Designing an antibody Fv against a Caldimicrobium RNA-binding protein

The target is an RNA-binding protein from Caldimicrobium, possibly a single domain of it: MCQAKIWVRVKGEEREVARDITQLEVKGDSLLLKTFFEAPKEIKGRIKEIDFLKGKVIIEADEFPQ

The starting Fv, numbered sequentially along each chain: VH: QVQLVQSGAEVKKPGSSVKVSCKASGGTLSTYAISWVRQAPGQGLEWMGWILLTFNLTNYAQKFQGRVIITADESSNTAYMELNSLKSEDTAVYYCAKEMPFSSGWSYTPGQGALDIWGQGTMVTVSS VL: DIVLTQTPLSLPVSLGDQASISCRSSQSLLDSDGNTPLHWYLQKPGQSPKLLIYKASNRASGVPDRFSGSGSGTDFTLKISRVEAEDLGVYFCSQALPNQPPTFGAGTKLELK

Modelled complex:
């Protein structure tokens, strides 16, 4: 099982916002992110692209998460 | 060529749960989304959700949110669909199906491809 | 959700006839990348669906060239130039637009007169 790096794209700008993600669930217009070590985290946005070679999940959103 | 083989038919009582397995052979389950689709007798097809095993990524149809759990086990190359709190209207044939391969490279948007390989179906009958 | 309406629901034919099946979508199926994820499946009695056409007009591997798909926007057609016995069954259209739940048409039964 590969660990995911989560990137958020807002108006063409991309930022890595999480890594070492072990489980993801689509929840409407949000993504629920889980790790082994931290409480689950929710990010608003929708999956645009998955890059298997780089282990990246790219989410398009209106704003970057805190 | 990938083949998907599902577990056998089940008869269940209302309020119980069912877990259907979908074993892949001839290919690796981990790089494709696997969808679960059901068909009530004499009716059309209804999408339930999908899983992409590589990132343990799931997406559930709103109708089944909270009742369906889709999982996969890499070591056995098997996907599972569990449906809880069964009702008589859940009587259906349940199919697993894989999404078509990526057009090229290692980048794609899961859940949007045509379903090119289907399992044989698993009849689940819910009756009192 | 996107509703797909198929017509006719039943299509009686003789072997060798041309057959035409319509699928109409409640909204345009043209995505932002210029693709049209409208797919056609054939389901024979007691069998799983099999993919025939993907992205409106592309034949899946092993599908004979007597099958063709066409259409754009909201109106789509599957044609069979010469019906053979192996073509009998129920035909479904489906859509898989990004960020939408996939949906299926109710089916068109192709059967002998």

All structures and outcomes here come from computational prediction rather than measurement, and real binding may differ.

The first mutant combines heavy-chain T54->D and L57->I in the CDR-H2 loop with P110->A in CDR-H3. How does it compare with the parent sequence, meaning the best design so far?

Result: Predicted binding is reduced, and the starting design stays. In the parent, heavy-chain T54 touches target C2 and F52, L57 meets target L24 and I47, and P110 rests against target I50. The mutant cannot be placed reliably on the target. Adding a charge and reshaping two side chains may disturb this largely nonpolar surface, but no single replacement can be blamed.

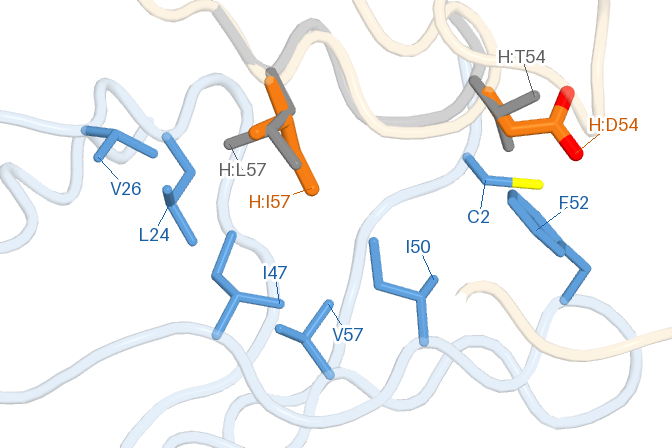
Heavy-chain L57->I and T54->D near target C2, L24, I47 and F52, with old side chains gray, new ones orange and target residues blue. Throughout, dashed lines are the polar contacts of just the one model drawn; the description keeps to bonds found in a majority of the models.

What does heavy-chain L57->F do on its own?

Result: Predicted binding is essentially unchanged, so the replacement is not kept. The ring retains leucine's contacts with target L24 and I47 and also reaches I21, I50 and V57, while heavy-chain W50 picks up target V26. The hydrophobic patch appears to have room for phenylalanine, though the added contacts bring no clear gain.

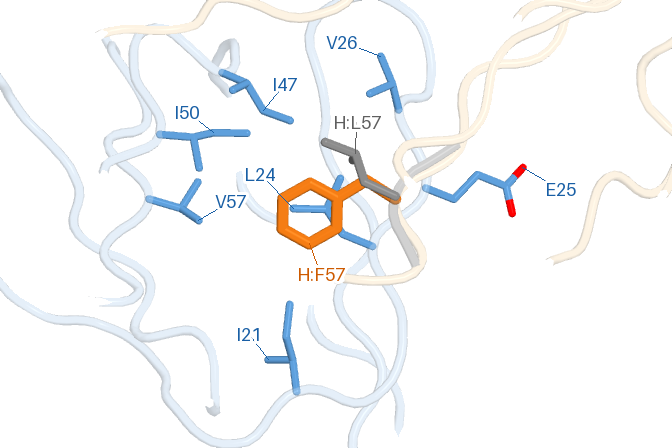
Heavy-chain L57->F among target I21, L24, I47, I50 and V57.

How does the CDR-H3 replacement heavy-chain S107->F fare?

Result: It comes out behind in the prediction and is dropped. The serine lies against target E49 and hydrogen-bonds to it, whereas the mutant has no dependable binding pose. Phenylalanine cannot make that side-chain bond, and its bulk probably suits this charged stretch poorly.

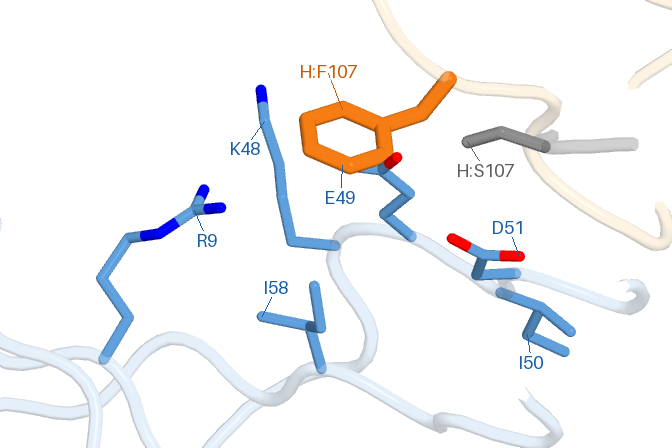
Heavy-chain S107->F laid onto the earlier design's pose, near target K48, E49 and D51.

What happens next door, with heavy-chain W106->K?

Result: Predicted binding is improved, and this mutant becomes the parent sequence. Tryptophan makes a backbone hydrogen bond with target F52 and leans on L53, while lysine only grazes target I50. The contacts do not explain the gain, although a positive charge may suit the nearby acidic target residues E49 and D51.

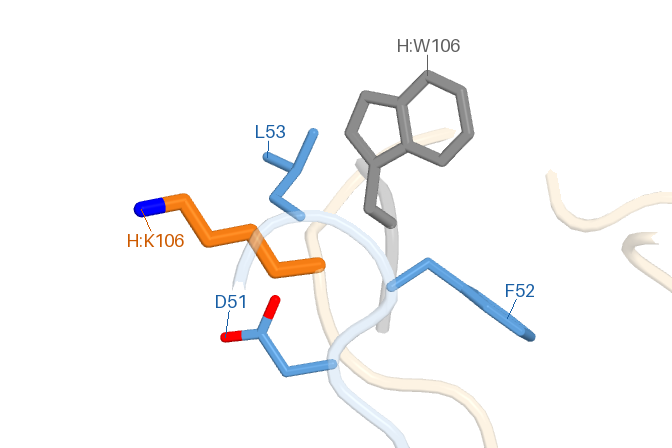
Heavy-chain W106->K beside target D51, F52 and L53.

Back in CDR-H2, what is the effect of heavy-chain L52->F?

Result: Predicted affinity is lower, and leucine stays. It sits against the ring of target F52, but with phenylalanine in its place the complex becomes uncertain. Both side chains are hydrophobic, so size or shape is the likelier problem.

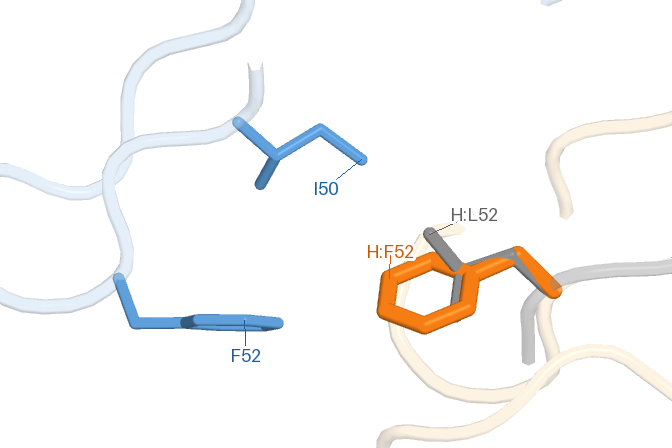
Heavy-chain L52->F near target I50 and F52.

How do heavy-chain L57->F, N59->L and Y108->R perform together?

Result: The mutant falls behind in the prediction and is set aside. In the parent, heavy-chain L57 contacts target L24 and I47, and N59 contacts target V26. Heavy-chain Y108 lies against target I50 and F52, with a backbone hydrogen bond to I50. No reliable pose emerges for the mutant. Arginine may be a poor partner for those nonpolar residues, but its effect is not isolated.

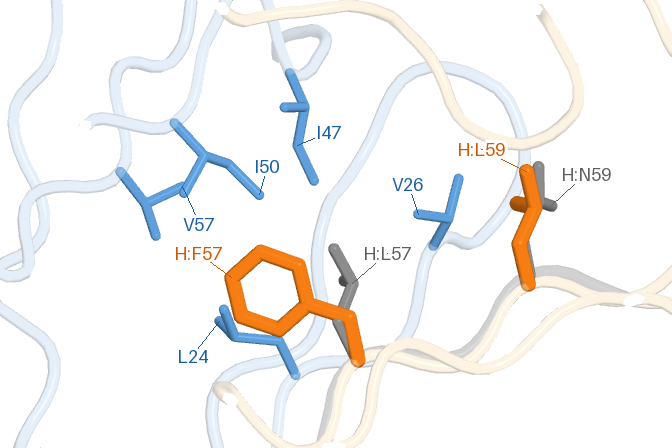
Heavy-chain L57->F and N59->L laid onto the earlier design's pose, near target L24, V26 and I47.

What does heavy-chain L57->F do alone, now that the parent carries K106?

Result: Predicted affinity is higher, and F57 is carried forward. The ring adds target V57 to leucine's contacts with L24 and I47, plausibly filling the patch more fully. CDR-H3 also shifts its hydrogen bonds along the target backbone, heavy-chain Y108 moving from I50 to K48 and T109 from K48 to I47. The same replacement was neutral alongside heavy-chain W106, so its value seems to depend on the rest of the binder.

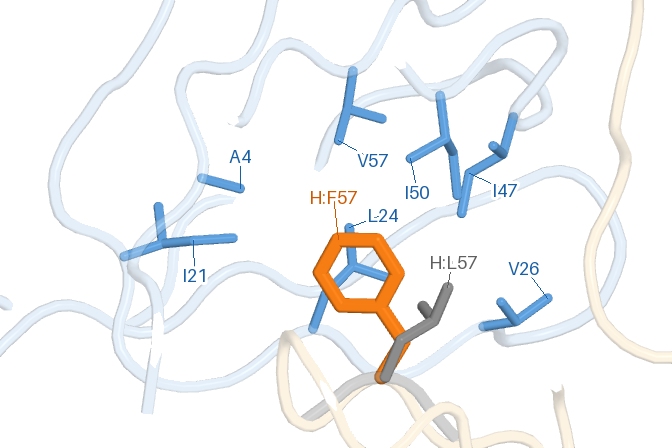
Heavy-chain L57->F among target L24, I47, I50 and V57.

What follows from combining heavy-chain F55->D and S107->G with light-chain P98->D in CDR-L3?

Result: Predicted binding is greatly reduced, and the parent sequence stands. Heavy-chain F55 nestles among target C2, Q3, A4, I50, F52 and G55. Heavy-chain S107 only brushes target K48 and E49, and light-chain P98 touches target R46. The mutant's position on the target is unresolved. Exchanging the well-surrounded ring for a charge is a likely cause, though the other replacements may contribute.

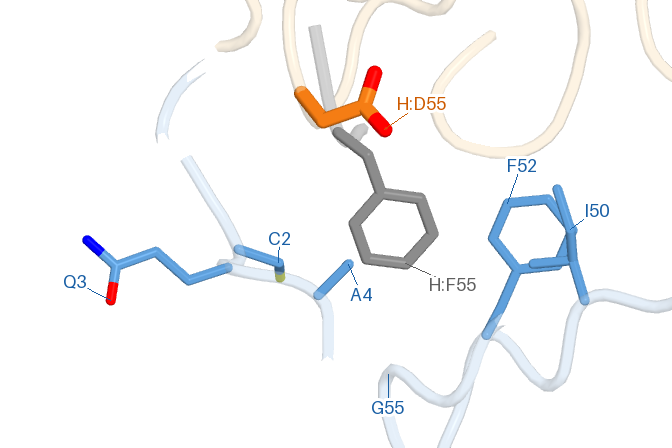
Heavy-chain F55->D laid onto the earlier design's pose, near target C2, A4, I50 and F52.

How does heavy-chain T58->I, in CDR-H2, affect the design?

Result: This mutant comes out ahead in the prediction and is the new parent. Both threonine and isoleucine make backbone hydrogen bonds with target L24 and V26, as paired beta strands do. Isoleucine also contacts target Q23, as heavy-chain N56 now does, although light-chain S32 loses a hydrogen bond to target R46. The larger branched side chain probably covers the target strand better while preserving the pairing.

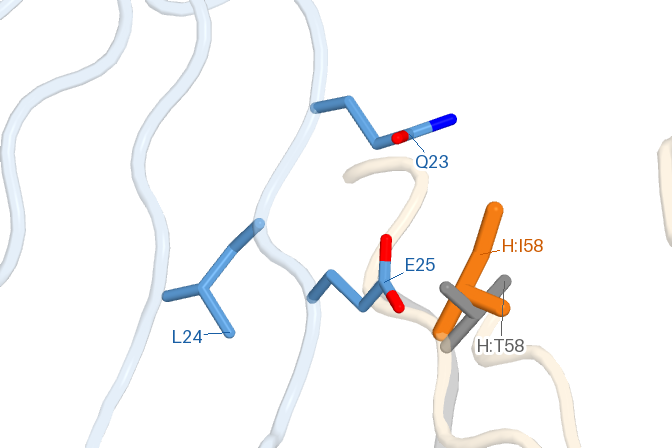
Heavy-chain T58->I alongside target Q23, L24 and E25.

What about heavy-chain F55->R alone?

Result: Predicted affinity is much lower, so phenylalanine is retained. Its ring occupies the site formed by target C2, Q3, A4, I50, F52 and G55, and the arginine mutant yields no trustworthy pose. This single replacement suggests that the site needs a hydrophobic group and accommodates a long, charged one badly.

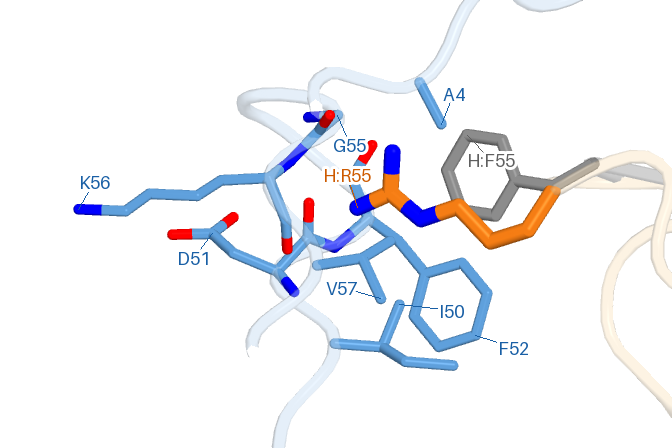
Heavy-chain F55->R laid onto the earlier design's pose, near target A4, I50, F52 and G55.

How does the pair heavy-chain N59->M and light-chain P98->Y compare with the parent?

Result: Predicted binding is improved, and both replacements are kept. Methionine retains asparagine's contact with target V26 and offers it a less polar partner. Proline has no consistent target contact in this parent, whereas tyrosine lies against target R46 and hydrogen-bonds to the backbone of I47. Heavy-chain K106 also gains a salt bridge with target D51, and T109 a hydrogen bond with target R46. Either replacement, or both, could account for the gain.

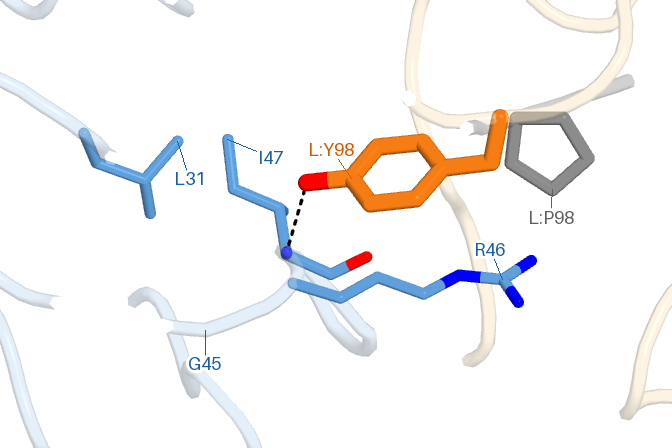
Light-chain P98->Y near target G45, R46 and I47.

What happens when heavy-chain I58->T restores the original residue?

Result: Predicted binding is reduced, and isoleucine remains. The backbone bonds to target L24 and V26 survive, but position 58 no longer touches target Q23, and heavy-chain F57 trades target I50 for I21. The comparison favors isoleucine in both directions, which suggests that its side chain adds something beyond strand pairing.

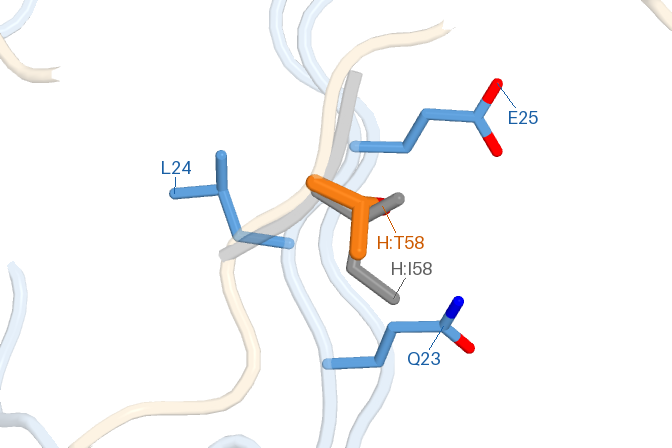
Heavy-chain I58->T alongside target Q23, L24 and E25.

What is the combined effect of heavy-chain F55->Y, F57->V and M59->V?

Result: The mutant comes out far behind in the prediction and is discarded. Tyrosine keeps most of the old ring's contacts, losing target G55, and valine at 59 still meets target V26. Valine at 57, however, reaches only target L24, giving up I47, I50 and V57. Heavy-chain Q65 also loses its hydrogen bond to target E25. An underfilled hydrophobic patch is a plausible cause, but the three replacements cannot be separated.

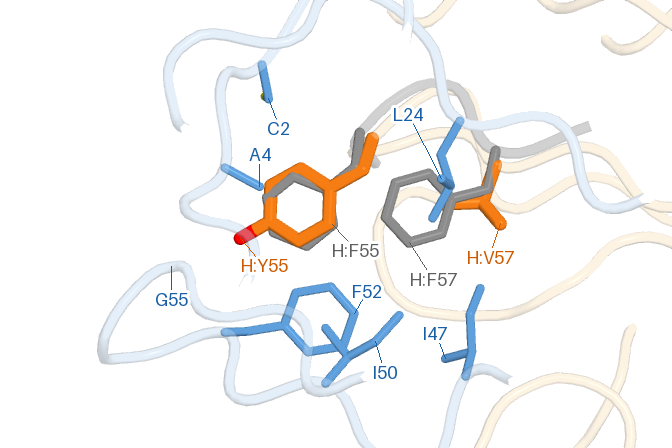
Heavy-chain F55->Y and F57->V near target A4, L24, I47, I50 and F52.

How does heavy-chain F57->L fare in the current parent?

Result: Predicted affinity drops sharply, and F57 stays. Leucine holds target L24 and I47 but misses I50 and V57. Heavy-chain F55 also loses target C2 and Q3, and K106 loses its backbone bond with target I50. In this background, the ring at 57 seems to steady neighboring contacts as well as making its own.

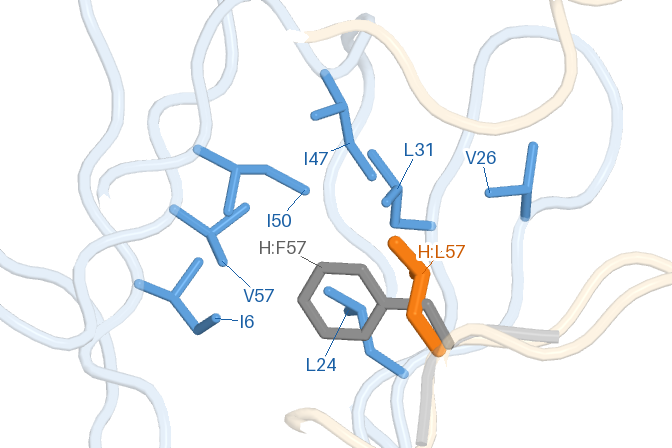
Heavy-chain F57->L among target L24, I47, I50 and V57.

And heavy-chain F57->Y, which adds a hydroxyl to the ring?

Result: Predicted binding is greatly reduced, leaving the parent sequence in place. Tyrosine keeps target L24 and I47 and hydrogen-bonds to the I47 backbone, but exchanges I50 and V57 for V26 and L31. The whole pose shifts, separating heavy-chain W50 from target V26 and heavy-chain L52 from target F52. Accommodating the hydroxyl apparently costs more than the new bond returns.

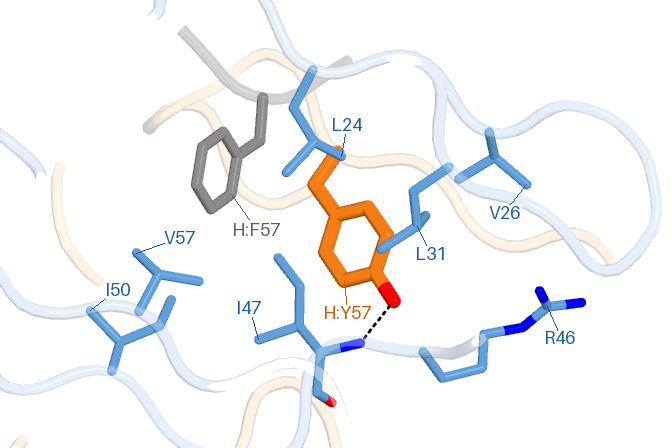
Heavy-chain F57->Y among target L24, V26, L31 and I47.

What do heavy-chain F102->H and K106->N in CDR-H3 do together with light-chain N99->V in CDR-L3?

Result: The mutant comes out ahead in the prediction, and all three replacements are adopted. Histidine just brushes target F52, where phenylalanine has no stable contact. Asparagine at 106 keeps the backbone bond with target I50 and lies against I50 and D51, giving up lysine's salt bridge to D51. Valine extends the light-chain contact from target G28 to D29. Light-chain D31 loses a salt bridge with target R46, so closer packing may outweigh the lost charge pairs, but no one replacement can be credited.

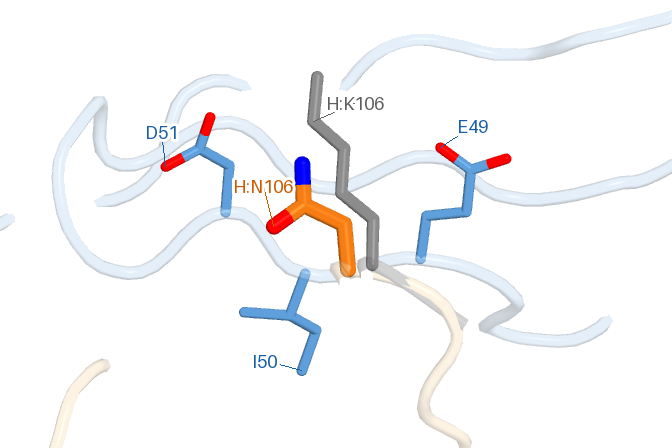
Heavy-chain K106->N beside target E49, I50 and D51.

This last mutant is the best design overall, with a confidently modelled interface and much higher predicted affinity than the start. It carries heavy-chain L57->F, T58->I, N59->M, F102->H and W106->N, plus light-chain P98->Y and N99->V: VH: QVQLVQSGAEVKKPGSSVKVSCKASGGTLSTYAISWVRQAPGQGLEWMGWILLTFNFIMYAQKFQGRVIITADESSNTAYMELNSLKSEDTAVYYCAKEMPHSSGNSYTPGQGALDIWGQGTMVTVSS VL: DIVLTQTPLSLPVSLGDQASISCRSSQSLLDSDGNTPLHWYLQKPGQSPKLLIYKASNRASGVPDRFSGSGSGTDFTLKISRVEAEDLGVYFCSQALYVQPPTFGAGTKLELK

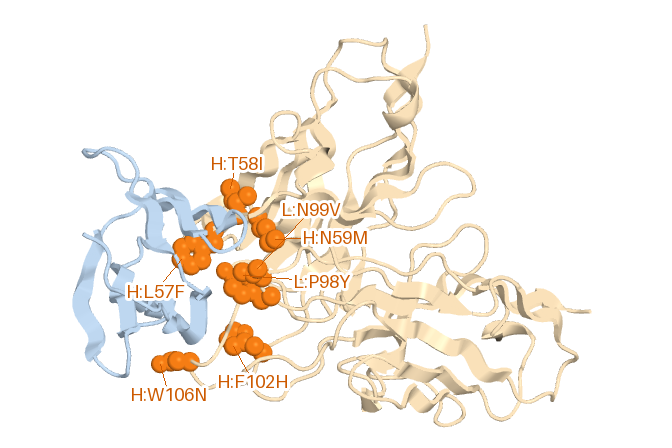
The final complex, with the target pale blue, the binder pale orange and side chains that differ from the start shown as orange spheres.

For this target, the predictions favor a hydrophobic CDR-H2 paired with the strand containing target L24 and V26. Heavy-chain F55 fills the site by target A4, F52 and G55, while heavy-chain F57 covers target L24, I47, I50 and V57. Isoleucine at heavy-chain 58 maintains the backbone pairing and reaches target Q23, and leucine at heavy-chain 52 suits target F52.

Alongside, the favored design hydrogen-bonds heavy-chain N106, Y108 and T109 to the target backbone from I47 to I50, and sets light-chain D33 against target R46 and K48. Heavy-chain M59 and light-chain Y98 and V99 add packing around target V26, R46 and G28, though these three were introduced only in combinations.

The predictions argue against a charge at heavy-chain 55, a smaller side chain or a tyrosine at 57, threonine at 58, and phenylalanine at 52 or 107. They favor nonpolar side chains that fit closely and leave the backbone pairing intact.